Side-chain replacements in a minibinder against a DUF4258 protein

The target is a DUF4258 domain-containing protein from Eubacteriales: MENDILQEITRITRENGFRLTGHARDQMTARKLNTSLVKDILLNPRRLIRVDCRENDTYYKIQGGRFNRKLAVVIKDKVIVVTVM

The starting binder is a 94-residue miniprotein: SEADLDPEVLADLAELRSLEDAMFAGNREAYRRYMRIFRRFLRRVRAAGLRRRLRREIEDARHNANAAAPFLEPDPEDETPEQRRRRERRQRQQ

Here is the predicted structure of the unmutated complex.
Amino acid sequence: MENDILQEITRITRENGFRLTGHARDQMTARKLNTSLVKDILLNPRRLIRVDCRENDTYYKIQGGRFNRKLAVVIKDKVIVVTVM
Amino acid sequence: SEADLDPEVLADLAELRSLEDAMFAGNREAYRRYMRIFRRFLRRVRAAGLRRRLRREIEDARHNANAAAPFLEPDPEDETPEQRRRRERRQRQQ
């Protein structure tokens, strides 16, 4: 299950892309992160930390990429990055 | 353009944005206030006929609220001693 979810996040990122919410963009600015770091996590996820279902959507906290940072995402037509940690 | 939005809708958007950091840091009061403002924002947007125009803002605010709820509980590896004591007190009272 964890491996399947991480693979799905990567597949959708490759096929349809991702976007950042306004909050996620603000967190990137505050932490001096760029979009290539976020893409690296989405394409190279290592760990699924949490899965939380609310209002018929599922939210995933994942960790990965070269610097092992964390994202909270939801999967829609594309991957939506809600926050960057 | 934001120039022709109702002042009340703009104020709600600004307040929602101002609460985001605290909510994602696990502040329960910020989360409760965010939810109150978001519900009011939705009513105002509906009444003004602005749902399509503000679709992205509505989507993002909903995802913020739903994604923030897990942050009210720390990850096991990140739990501070204070957070653990709080959780343990809550569990004893249940």

The site spans a target helix carrying H23, D26 and Q27 and a sheet where Y59, V74 and V82 lie among charged residues such as R19, R50, R54 and K61. Binder helix 1 meets the target helix, while helix 3 and the following loop cross the sheet. All structures and binding outcomes here are computed from modeled complexes, not measured.

Each mutant is compared with the parent sequence, the best design so far. Residues belong to the binder unless identified as the target's.

The first mutant combines R62Q and N66P in helix 3. R62 forms salt bridges with target E55 and D57, and N66 lies against target R54 and Y59, hydrogen bonding to E55 and Y59. The predicted affinity trails that of the parent sequence by a wide margin. The model cannot place this mutant reliably. Lost charge pairing and a helix-disrupting proline are both plausible causes.

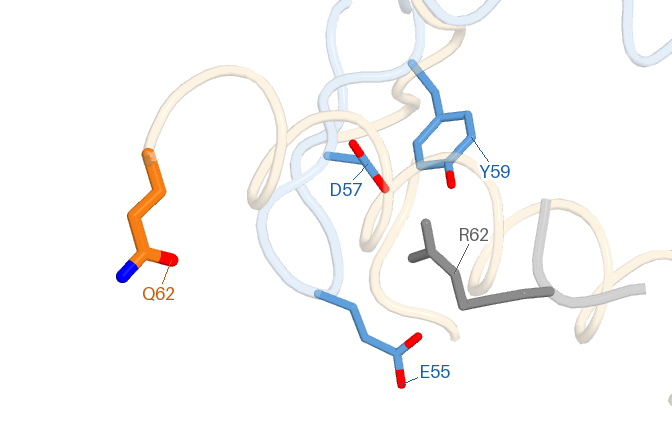
R62Q, overlaid on the parent's pose near target E55, D57 and Y59, with the old side chain gray, the new one orange and target residues blue. Dashes in these pictures mark polar contacts in a single prediction; the description keeps to bonds found in a majority of the models.

Next come R17A and E59N. R17, in helix 1, forms a salt bridge with target D26 and a hydrogen bond to the backbone of G22; E59, in helix 3, pairs with target R19. From what the model says, the replacements likely diminish binding greatly. Neither new residue keeps a lasting contact, suggesting that these charge pairs matter, singly or together.

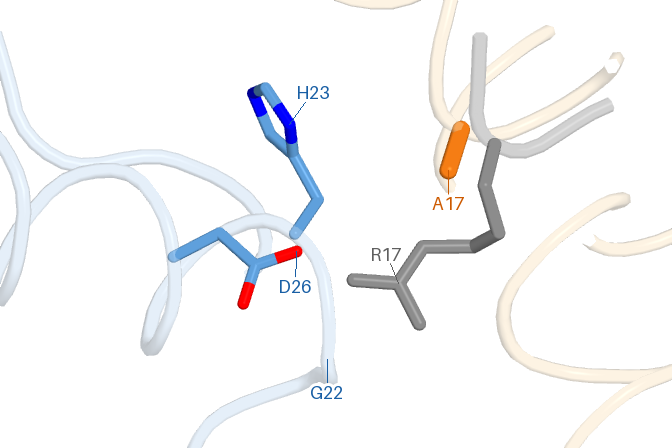
R17A with target G22, H23 and D26.

N66V replaces the amide beside target E55 and Y59, while F71W enlarges a helix 3 ring resting on target M85. The pair reduces predicted affinity. V66 still lies against target R54 and Y59 but cannot make the hydrogen bonds, and W71 has no consistent partner. Either change could be responsible.

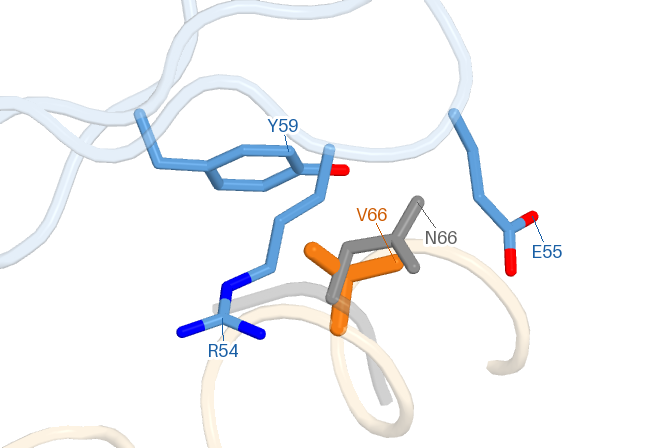
N66V with target R54, E55 and Y59.

H63F replaces a helix 3 histidine that hydrogen bonds to target Y59 and nestles against Y59 and V74. In simulations of the complex, this mutant is predicted to bind far less favorably than the parent sequence. Its position on the target is uncertain. Phenylalanine lacks ring nitrogens, so the site may need histidine's polarity or its smaller size.

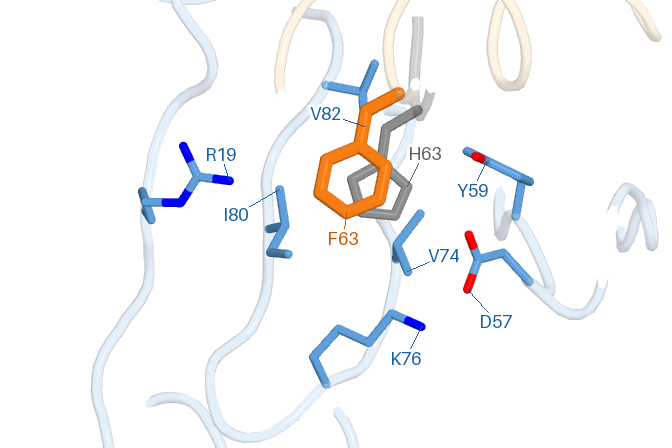
H63F with target R19, D57, Y59, V74, K76, I80 and V82.

A67S adds a hydroxyl to a helix 3 methyl group that sits against target V82. The result is a predicted loss of affinity. S67 only grazes target Y59 and V82, and probably brings a polar group into a nonpolar spot without a hydrogen bond to compensate.

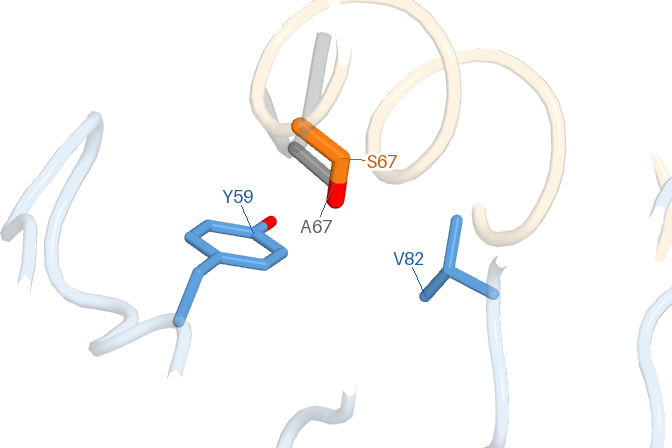
A67S with target Y59 and V82.

R56H and A69S both alter helix 3. R56 lies against target R19 despite their like charges, and A69 touches target R54. This mutant looks like a worse binder in the model. H56 loses the contact, while S69 gains a hydrogen bond to target R54. Removing a like charge and adding a bond sound helpful, so the lost packing at 56 or serine's weaker preference for helices may outweigh them.

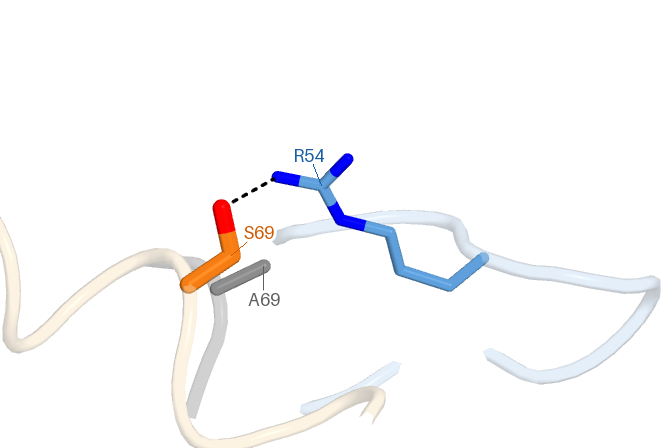
A69S with target R54.

R17A now appears alone, removing the arginine that reaches target G22 and D26. Its predicted affinity trails that of the parent sequence. Alanine makes no lasting contact and is presumably too short to span the gap. The drop is smaller than when E59N accompanies it, implying that E59 contributes too.

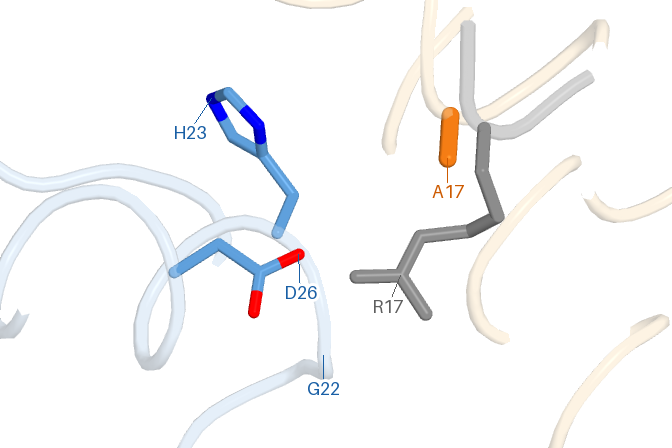
R17A with target G22, H23 and D26.

The next mutant carries D21N and A47R. D21, in helix 1, hydrogen bonds to target Q27, whereas A47, in helix 2, has no regular contact with the target. According to the model, the pair likely enhances binding, and this mutant becomes the parent sequence. N21 keeps the hydrogen bond, and the new arginine stays clear of the interface. The contacts do not explain the gain, and neither replacement can be credited separately.

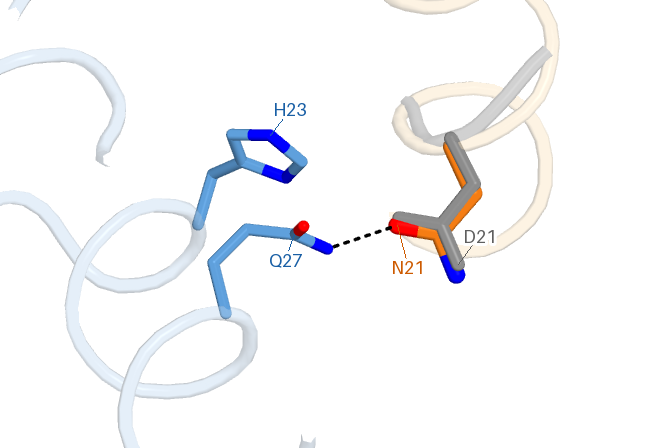
D21N with target H23 and Q27.

R17L puts a hydrophobic side chain in place of the arginine that touches target G22 and pairs with D26. The substitution sharply reduces predicted affinity. L17 merely brushes target D26. Together with the alanine result, this suggests that the position needs a long, positively charged side chain.

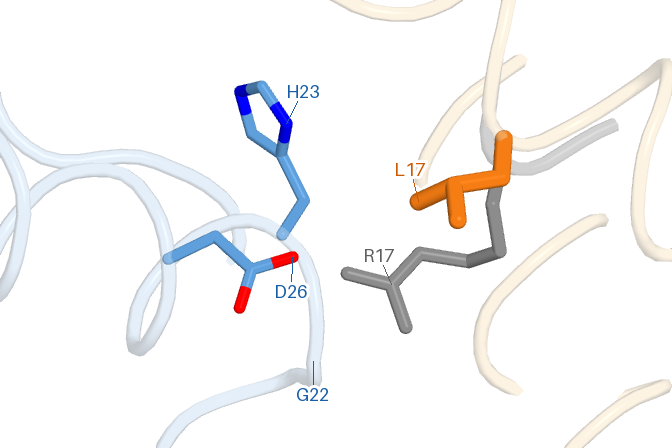
R17L with target G22, H23 and D26.

F24Q replaces the helix 1 ring that fits against target H23, V82 and T83. In the modeled complex, the mutant is expected to bind much less favorably than the parent sequence. Q24 still touches target H23 and hydrogen bonds to T83, but loses V82. A polar bond seems a poor exchange for a ring covering both helix and sheet.

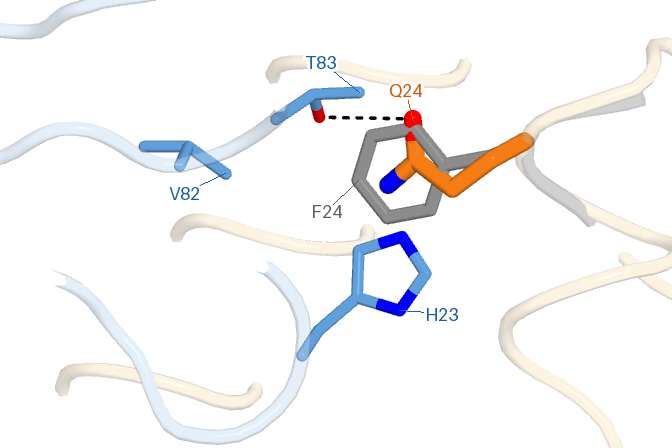
F24Q with target H23, V82 and T83.

E20D and E73H are tested together. E20, in helix 1, lies against target H23 and near the like-charged D26; E73, in the loop, has a backbone hydrogen bond with target R50. Predicted affinity falls. D20 still touches target H23, but H73 only skims R50, and N21 loses its bond to target Q27. These lost bonds may account for the decline, though the two replacements cannot be separated.

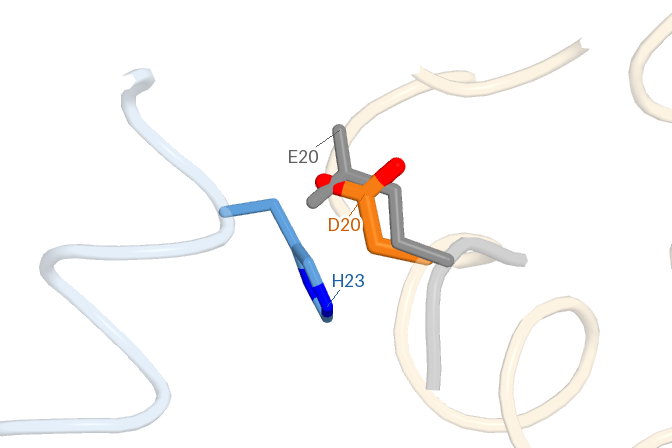
E20D with target H23.

N66I sets a branched hydrocarbon where asparagine hydrogen bonds to target E55 and Y59. The model makes this look like a much worse binder. I66 contacts target R54, D57 and Y59 without hydrogen bonding, and nearby R62 loses its salt bridges to target E55 and D57. Isoleucine apparently disturbs a polar network, and contacts gained elsewhere do not make up for it.

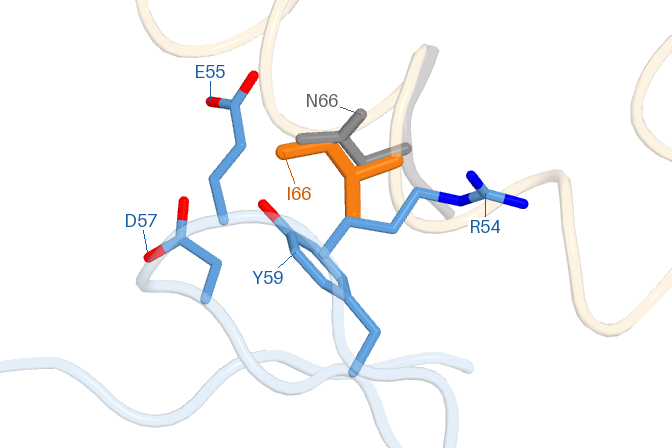
N66I with target R54, E55, D57 and Y59.

E59L removes the acid paired with target R19, and H63W enlarges the ring on target Y59 and V74. The computed affinity falls far short of that of the parent sequence. L59 has no stable partner. W63 extends to target K76 and I80 and hydrogen bonds to D57 instead of Y59, while R62 loses D57 and P70 loses its backbone bond to target R50. The bulky ring may displace its neighbors, although the missing acid could also be responsible.

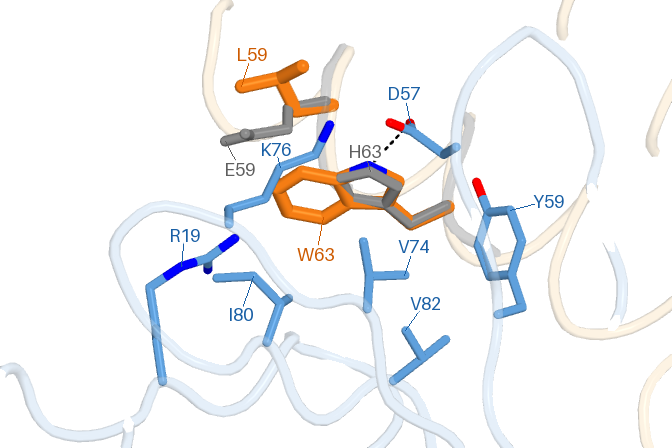
H63W and E59L with target R19, D57, Y59, V74, K76, I80 and V82.

R17E reverses the charge facing target D26, and E73D shortens the loop residue bonded to target R50. The model indicates that these replacements likely weaken binding greatly. E17 makes no lasting contact, and D73 hardly reaches target R50. Repulsion from D26 would fit the other results at 17, but E73D may share the cost.

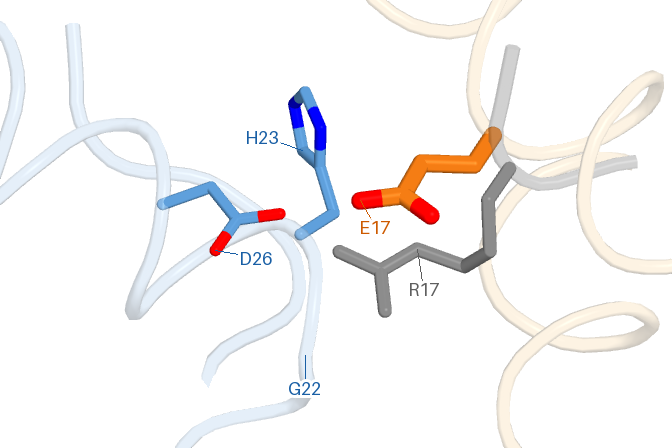
R17E with target G22, H23 and D26.

F24S and N66I replace the ring on target H23, V82 and T83 and the amide bonded to target E55 and Y59. Together they severely reduce predicted affinity. No dependable binding arrangement emerges. N66I is already costly alone, and serine probably leaves the ring's space unfilled.

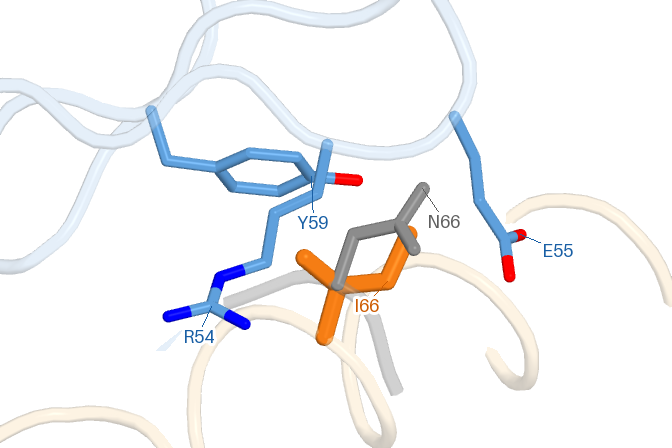
N66I with target R54, E55 and Y59.

P70M changes a proline near the end of helix 3 that touches target D52 and has a backbone hydrogen bond with target R50. In simulations, the mutant is predicted to bind more favorably, and it becomes the parent sequence. M70 keeps those contacts, lies along target R50, Y59, Y60 and K61, and adds a backbone bond with K61. D60, H63 and F71 also pick up contacts, though these appear in lower-ranked mutants too. The likeliest explanation is that the long, flexible methionine covers sheet surface that proline cannot reach.

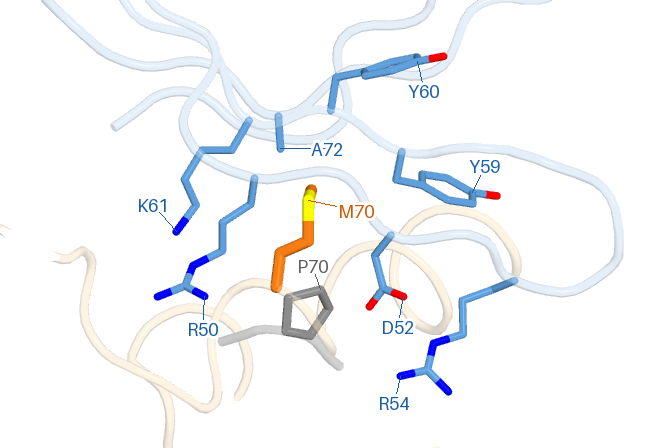
P70M with target R50, D52, R54, Y59, Y60, K61 and A72.

N66Q lengthens the amide that touches target R54 and hydrogen bonds to E55 and Y59. The prediction is roughly equal affinity, and N66 is retained. Q66 keeps its contact with target R54 and its bond to Y59, although both it and R62 lose target E55. Set beside valine and isoleucine, this suggests that an amide bonded to Y59 matters more than the links to E55.

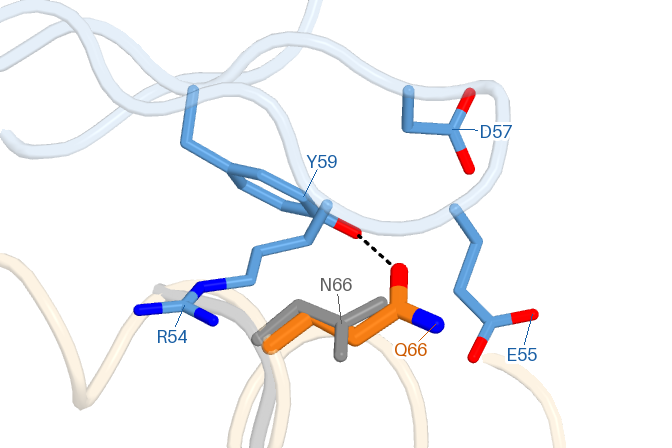
N66Q with target R54, E55, D57 and Y59.

P76S replaces a loop proline that only skirts target R47, I49 and R50. In the model it looks like neither a better nor a worse binder, so the parent sequence stands. S76 has no persistent contact, and there was probably little to lose at this edge of the site.

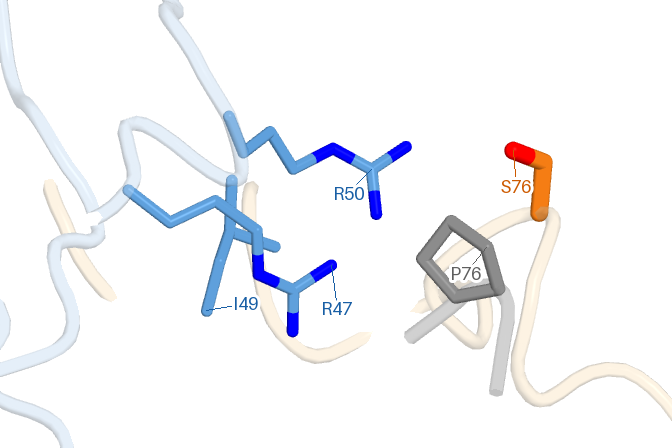
P76S with target R47, I49 and R50.

The best design carries D21N, A47R and P70M, and is predicted, with a confidently modeled interface, to bind far better than the starting sequence: SEADLDPEVLADLAELRSLENAMFAGNREAYRRYMRIFRRFLRRVRRAGLRRRLRREIEDARHNANAAAMFLEPDPEDETPEQRRRRERRQRQQ

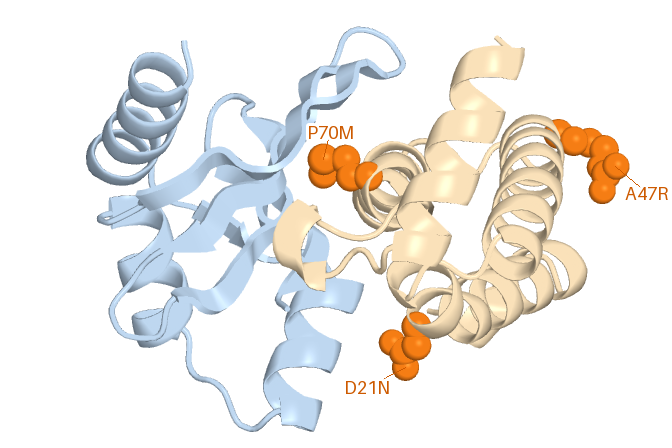
The final complex, with the target pale blue, the binder pale orange and side chains that differ from the start as orange spheres.

For this target, the predictions favor a nonpolar core surrounded by matched polar groups. The core is an aromatic ring at 24 against target H23, V82 and T83, a small alanine at 67 over V82, and a long, flexible methionine at 70 along the sheet. Target Y59 is best served by histidine at 63 and an amide, asparagine or glutamine, at 66. Around these, the model favors arginine at 17 for target D26 and, less directly, an acid at 59 for target R19. D60 also pairs with target R19, and D75 and E77 meet basic residues on the sheet, though those three positions are untested. N21 and R47 in the binder are supported only as a pair, and position 76 tolerates serine.

The predictions argue against removing or reversing the charge at 17, putting polar side chains at 24 or 67, using larger rings at 63, and placing branched hydrophobic residues at 66. An extra contact appears to be of little value when it costs an interaction that already suits the target.